# Side-chain requirements of a helical minibinder for a Strongyloidea TOG domain-containing protein

A lone tyrosine stood out in the binding site on this TOG domain-containing protein from Strongyloidea, adjoining a helical surface of leucines and valines edged with polar residues. The starting design, a 67-residue minibinder, laid two helices across that surface.

Target sequence, possibly one domain of the protein: MVSEGSLTTWEENFKTIILNIFNVLAVNDVTLKRNALKLLTKICVAQAVSFYDLAEMTLFKVLDSISEEENPQLMNVADECLKTLATHFPLHVVIRATKPIIAQESDNRVGPALKMLTRLIESLDADELTARLPEIAPGVVNCYMNPQSSVRKSTVFCLVAMVNKLGREPVNPYLAPLSNSKVRCV

Starting binder: SEAEEKIEKLDYKLEGAQWLYDFAKERMENGGGDEEDEEADEEFMEAVEEVMAELREMKEEVEEEAD

Predicted complex (target, then binder):
């Protein structure tokens, strides 16, 4: 067994590093945000389990940092970061963070949250996605009515990911809001 | 080849998008819904068309790289 002091010190240093990254993400500067997202991505690839207590907060900090920005160079780095977080953090944490966001039509984070869910869905095997579909799909489907075109586009990508993974039949029951007068199976 | 695999994946996504488009179009054409449903279906179909166009651009880029 390695020294207890060594493990405690490492955990404290990791938390301090992540909290400092959160502070940089809060600064209204595209270059600083971009560099912070790149660093966070690398840390997550190497050390995802170490986030344990900070995982959900990290998701919110990243989503907050990019929800008001449309700079293409920032968005490329942000997309990679969202993908990395969605596929390396425990899936229940990702769902818990994103579900209440996409339920609120006017939330600026709906688009980025849908992108994160798309990456999660693409990473799951069919059995795991089937088990989680009741928890994920209703909120996603409801976003097809969002007044922002960028959100409706993100909704389509997310639905396409579900259909690609599972086929049409398992997804069809959740599309009832798109066909209110004709609830059909197959 | 890598290019053929990428194209196949993009074609699967286009097939899914086409199904979503057809689903919304059938709902709108059957006329059983109210005006809000028809407007939402129109906006959704526009979003699906945007996604399909983006996927086709990606497919063209892959084909150009392979040439």

All structures and outcomes were computational predictions, untested by experiment. Each mutant was made from the running best, and all mutations were in the binder.

## 1. Lys13 to Tyr and Leu20 to Thr

In the first helix, Lys13 lay against target Val160, and Leu20 against target Leu159 and Val160. Under these mutations, predicted binding was far worse. No reliable binding pose emerged. A smaller, polar threonine probably covered the hydrophobic surface poorly, although the bulky tyrosine may also have contributed.

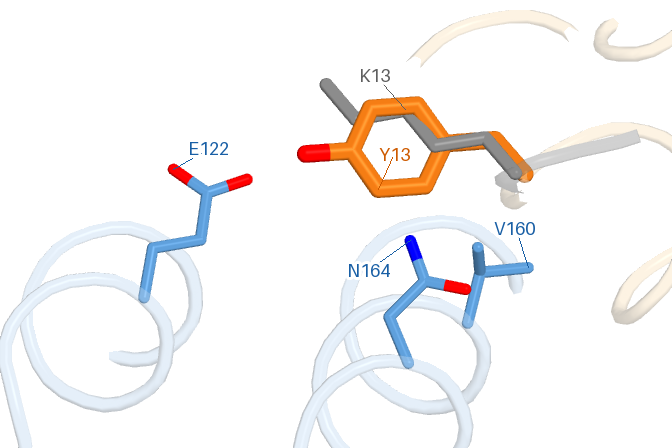
Lys13 to Tyr, overlaid on the earlier pose near target Glu122, Val160 and Asn164, with the old side chain gray, the new one orange and target residues blue. Here and below, any dashes link polar atoms that lie close in one sampled model; a bond that most other predictions lack is treated as absent in the text.

## 2. Glu50 to Asp

Glu50, in the second helix, only grazed target Lys153. Modelled engagement of the target intensified with aspartate, and this mutant became the running best. The shorter side chain made no persistent target contact, so the contacts did not explain the gain.

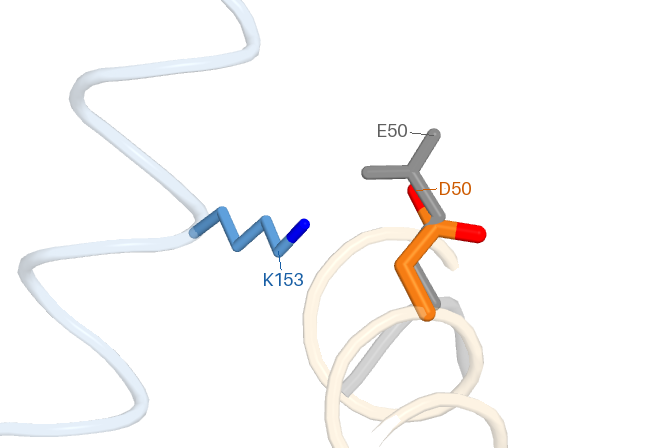
Glu50 to Asp, with target Lys153.

## 3. Tyr12 to Arg and Ala47 to Gly

Tyr12, in the first helix, rested on target Asn164 and hydrogen-bonded to its backbone, while Ala47, in the second, touched target Arg152. The pair was predicted to enhance affinity and was carried forward.

Arg12 bonded to Asn164 through its own backbone, and Gly47 brushed target Tyr144. Binder Leu20, Phe23 and Ala40 gained contacts with target Val163, Asn172 and Ser179, respectively, while Ala40 left target Met145 and binder Phe44 left target Val156. This repacking may have helped, but neither mutation could be credited alone.

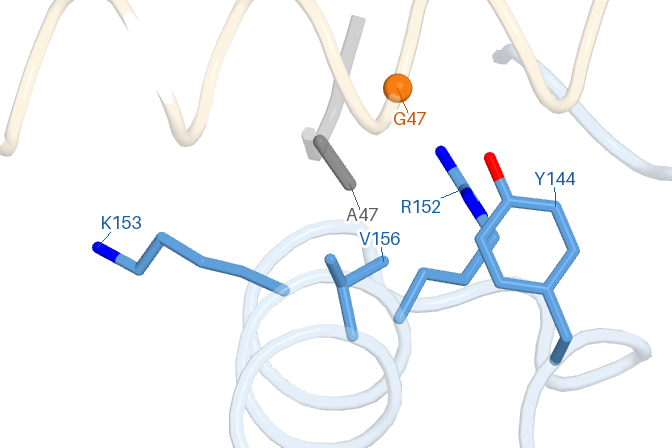
Ala47 to Gly, with target Tyr144, Arg152, Lys153 and Val156.

## 4. Arg27 to Val

Arg27, in the first helix, hydrogen-bonded to the backbone of target Leu175 and leaned on target Ser179. The valine mutant was computed to be a far worse binder than the running best. It could not be placed with confidence, plausibly because a short, nonpolar side chain could offer this segment no hydrogen bond.

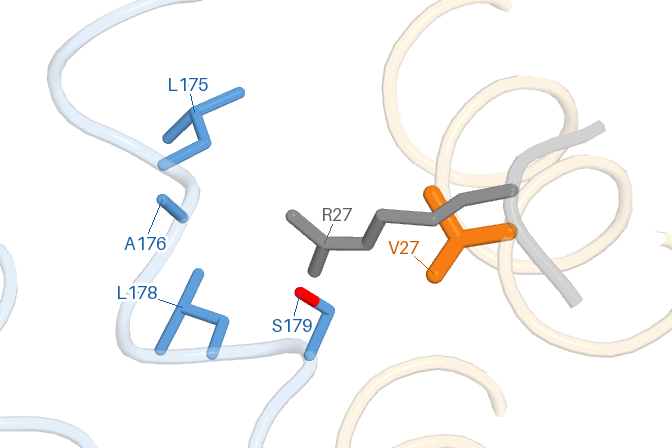
Arg27 to Val, with target Leu175, Ala176, Leu178 and Ser179.

## 5. Arg12 to Tyr and Glu54 to Tyr

The backbone of Arg12 bonded to target Asn164, and Glu54, in the second helix, formed a salt bridge with target Lys153. The mutations yielded a binder expected to grip the target less firmly. Tyr12 added packing and a hydrogen bond at Asn164, and Tyr54 lay against target Lys153 and Phe157. Losing the charge pair may have outweighed these additions, although reverting position 12 could also have mattered.

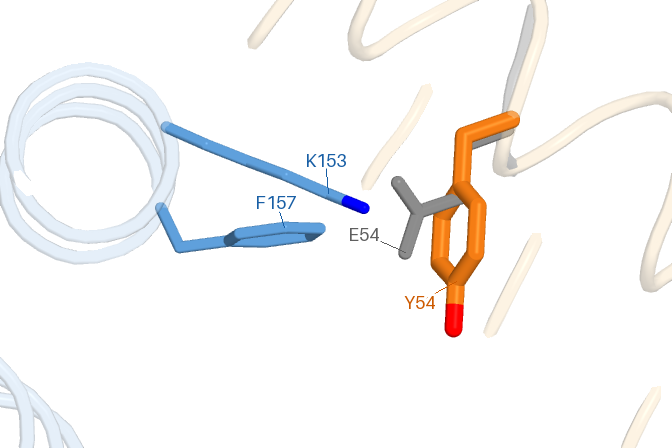
Glu54 to Tyr, with target Lys153 and Phe157.

## 6. Ala17 to Phe and Ala40 to Met

Ala17, in the first helix, scarcely reached target Val160, while Ala40, in the second, sat against target Ser179. With both enlarged, predicted binding was much worse.

Phe17 met target Val160, Val163 and Asn164, and Met40 met target Met145 and Arg152. The pose shifted, however, and the binder lost its backbone hydrogen bonds from Arg12 to target Asn164 and from Glu43 to target Tyr144. Extra bulk at either position probably displaced the helices.

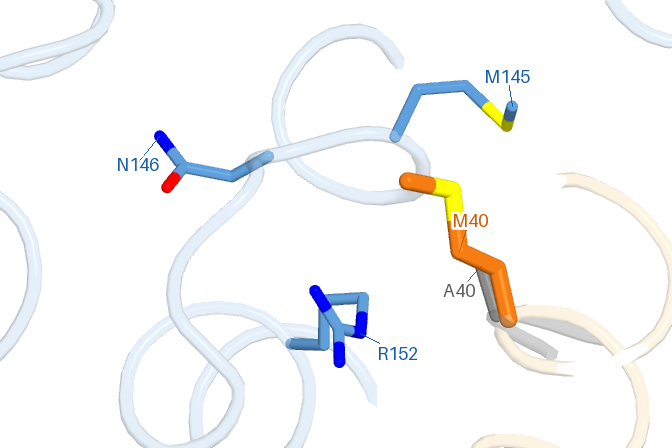
Ala40 to Met, with the old binder overlaid on the new pose near target Met145, Asn146 and Arg152.

## 7. Arg27 to Lys and Ala40 to Gly

Both original residues touched target Ser179, and Arg27 also bonded to the backbone of target Leu175. Modelled engagement persisted essentially unchanged, and the running best was retained.

Lys27 hydrogen-bonded to Ser179 and the backbone of target Ala176, and binder Asp41 gained a bond to Ser179. Gly40 only skimmed the surface. The new polar contacts apparently compensated for what was lost.

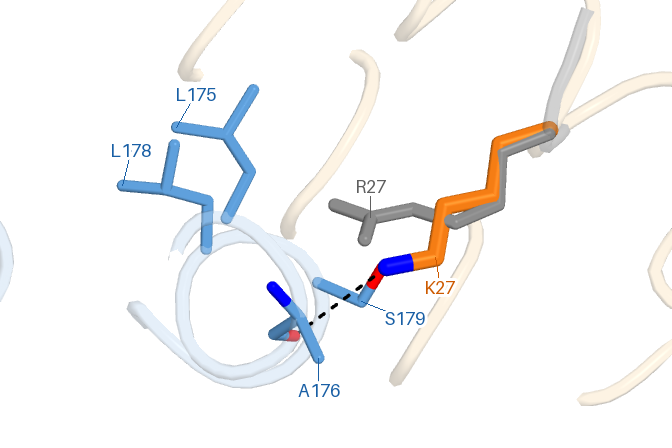
Arg27 to Lys, with target Leu175, Ala176, Leu178 and Ser179.

## 8. Phe44 to Pro and Glu54 to Lys

Phe44, in the second helix, nestled against target Tyr144, Leu159 and Leu178, while Glu54 paired with target Lys153. The mutations were predicted to reduce affinity sharply. No dependable pose remained. Proline removed the aromatic ring and probably distorted the helix, while lysine put a positive charge opposite another; either could have been responsible.

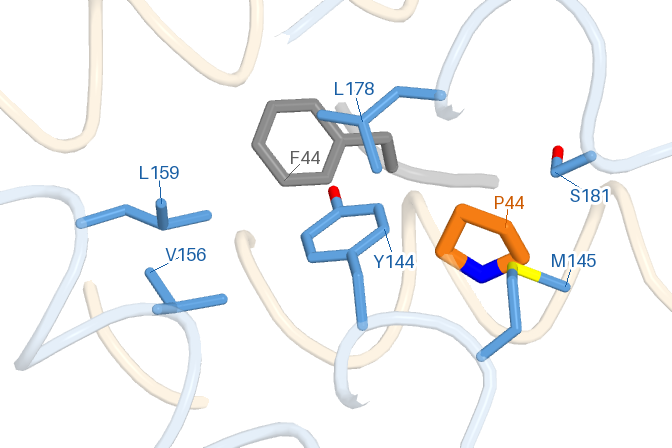
Phe44 to Pro, with target residues including Tyr144, Leu159 and Leu178.

## 9. Arg27 to Glu and Glu43 to Tyr

Arg27 contacted target Leu175 and Ser179, and the backbone of Glu43, in the second helix, hydrogen-bonded to target Tyr144. This mutant was modelled as a far poorer binder than the running best.

In a shifted pose, Glu27 found no lasting partner, and Tyr43 lay on target Met145 and Arg152 without the Tyr144 bond. Glutamate could not replace arginine as a donor to a backbone carbonyl, but the tyrosine might equally have caused the loss.

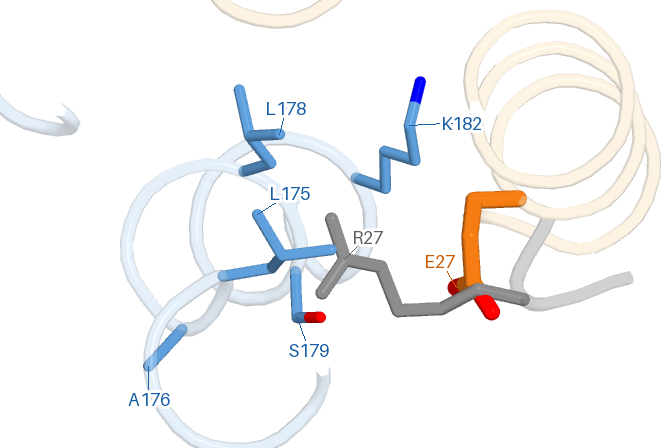
Arg27 to Glu, with target Leu175, Ala176, Leu178, Ser179 and Lys182.

## 10. Glu43 to Met and Glu54 to Met

These glutamates supplied the backbone bond to target Tyr144 and the salt bridge to target Lys153. Replacing them yielded a binder expected to hold the target far less firmly. Met43 touched target Arg152, and Met54 touched target Lys153 and Phe157, but both polar interactions disappeared. Nonpolar packing seemed a poor substitute at one or both positions.

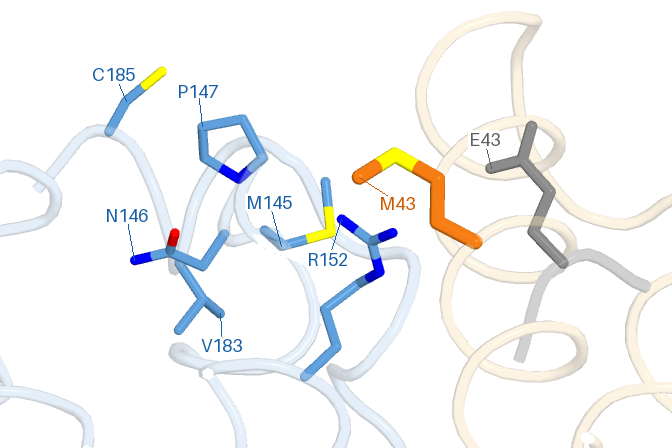
Glu43 to Met, with target residues including Met145 and Arg152.

## 11. Arg12 to Phe and Asp37 to Glu

Arg12 bonded through its backbone to target Asn164, and Asp37, in the second helix, rested on target Ser179. Under these mutations, predicted binding was better, and both entered the running best.

Phe12 kept the backbone bond and added packing against Asn164, while Glu37 stayed on Ser179. The ring's broad surface may have helped, as may glutamate's greater preference for helices; their effects were not separated.

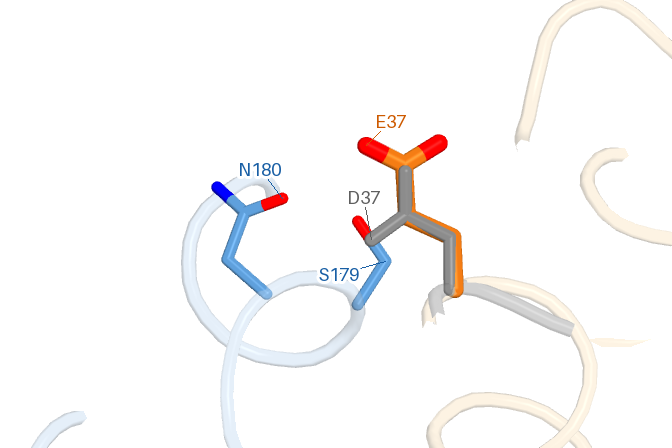
Asp37 to Glu, with target Ser179 and Asn180.

## 12. Phe12 to Glu and Glu43 to Leu

Phe12 lay against target Asn164, and Glu43 made the backbone bond to target Tyr144. Computed engagement waned steeply in this mutant. Glu12 retained the backbone bond to Asn164 but not the packing, and Leu43 exchanged the Tyr144 bond for contact with target Arg152. Tyrosine and methionine had made the same exchange, suggesting that it was unfavorable, although each had a companion mutation.

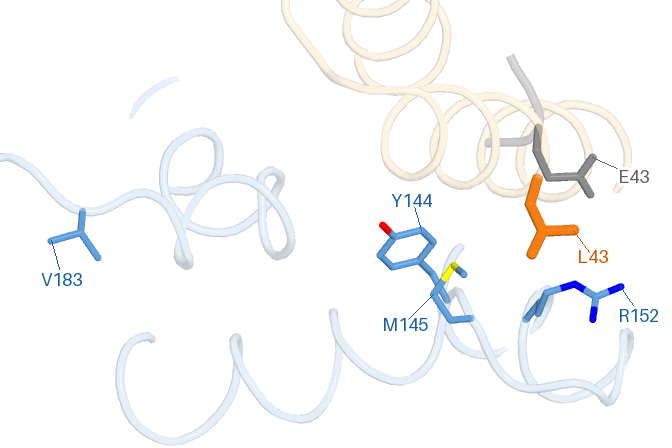
Glu43 to Leu, with target Tyr144, Met145, Arg152 and Val183.

## 13. Arg27 to Asp and Glu37 to His

Arg27 and Glu37 both adjoined target Ser179, with the arginine also bonded to target Leu175. The pair of mutations was predicted roughly to preserve affinity and was not adopted.

Asp27 hydrogen-bonded to Ser179, His37 lay against the same serine, and binder Trp19 gained contact with target Gly167. In this context, a hydrogen bond from position 27 seemed to matter more than a positive charge.

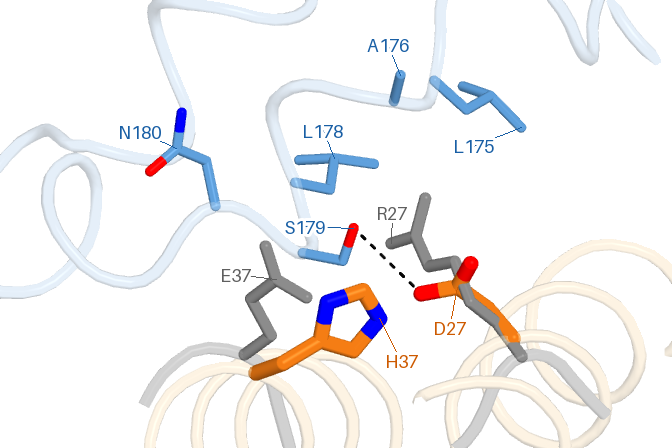
Arg27 to Asp and Glu37 to His, with target residues including Leu175, Ser179 and Asn180.

## 14. Val48 to Ser

Val48, in the second helix, sat against target Val156. The serine mutant was predicted to be a much weaker binder than the running best.

Ser48 hardly reached Val156. Although binder Asp50 gained contact with target Lys153, the first helix lost the Phe12 bond to target Asn164 and the contacts of Leu20 and Phe23 with target Val163 and Asn172. The hydrophobic valine pairing probably helped seat both helices.

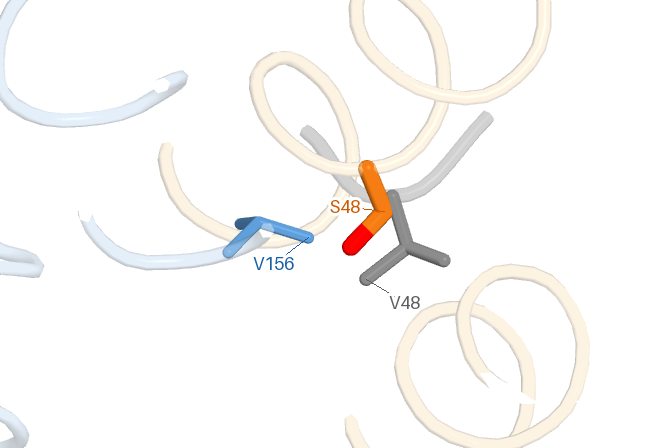
Val48 to Ser, with target Val156.

## 15. Glu26 to Lys

Glu26, in the first helix, formed a salt bridge with target Arg168. Reversing its charge yielded a binder expected to grip about as firmly, and the running best stood. Lys26 had no stable target contact, which suggested that the bridge contributed little, perhaps because water competed for both charges.

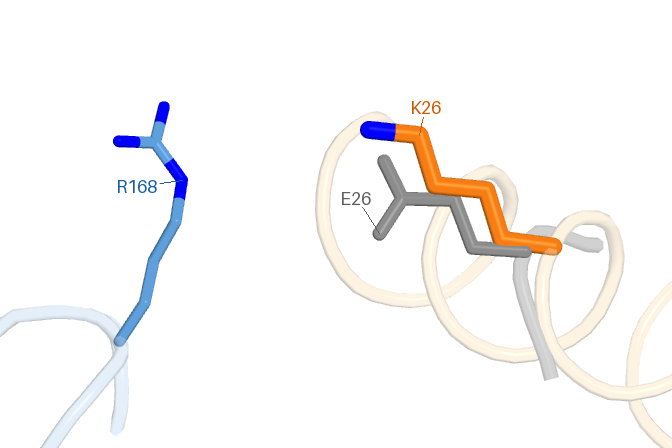
Glu26 to Lys, with target Arg168.

## 16. Glu36 to Asp and Phe44 to Glu

Glu36, in the second helix, lightly brushed target Ser179, whereas Phe44 covered target Tyr144, Leu159 and Leu178. Under these mutations, modelled binding was far worse. No convincing pose was found. Placing a charge against that hydrophobic patch was the likelier cause, although it was not tested alone.

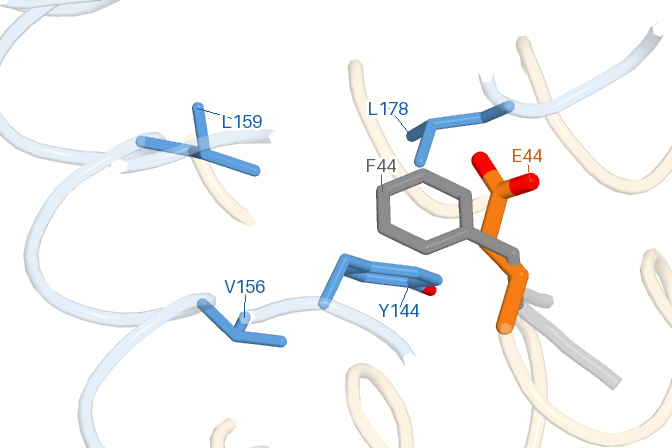
Phe44 to Glu, with target Tyr144, Val156, Leu159 and Leu178.

## 17. Lys13 to Ala and Phe23 to Ser

In the first helix, Lys13 touched target Val160, and Phe23 lay across target Asn172 and Leu175. Predicted engagement waned drastically with the smaller residues. The mutant had no well-defined placement, probably because one or both truncations removed necessary nonpolar surface.

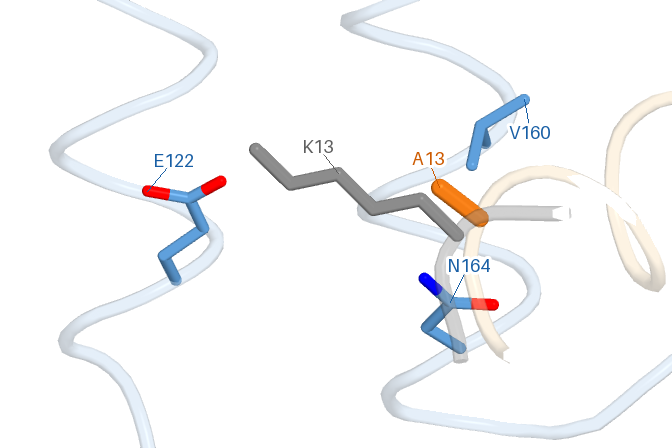
Lys13 to Ala, with target Glu122, Val160 and Asn164.

## The final design and the target's preferences

The overall best was mutant 11, predicted to bind far better than the start. Its net mutations were Tyr12 to Phe, Asp37 to Glu, Ala47 to Gly and Glu50 to Asp, and its interface was modelled with confidence.

Final binder: SEAEEKIEKLDFKLEGAQWLYDFAKERMENGGGDEEEEEADEEFMEGVEDVMAELREMKEEVEEEAD

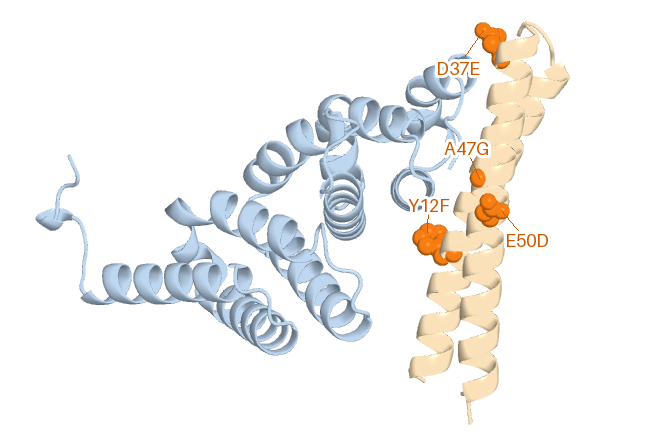
The final complex, with the target pale blue, the binder pale orange and side chains differing from the start as orange spheres.

The predictions favored a hydrophobic core shared between the binder's helices: aliphatic Leu20 on target Leu159, Val160 and Val163, Val48 on target Val156, aromatic Phe23 on target Asn172 and Leu175, and Phe44 on target Tyr144, Leu159 and Leu178. Of these, only Val48 was tested alone. Binder Trp19, Val51 and Leu55 extended this surface but were never mutated.

Around the core, they favored a side chain at position 27 that achieved a hydrogen bond near target Ser179, as arginine, lysine and aspartate did. On the evidence of paired mutations, they also favored Phe12 against target Asn164, Lys13 against target Val160, a small residue at position 40, Glu43 beside target Tyr144, and Glu54 opposite target Lys153. The Glu26 salt bridge appeared dispensable.

The predictions disfavored polar residues or proline in the core, valine at position 27, combined bulk at positions 17 and 40, and mutants that traded the polar interactions of Glu43 or Glu54 for additional packing.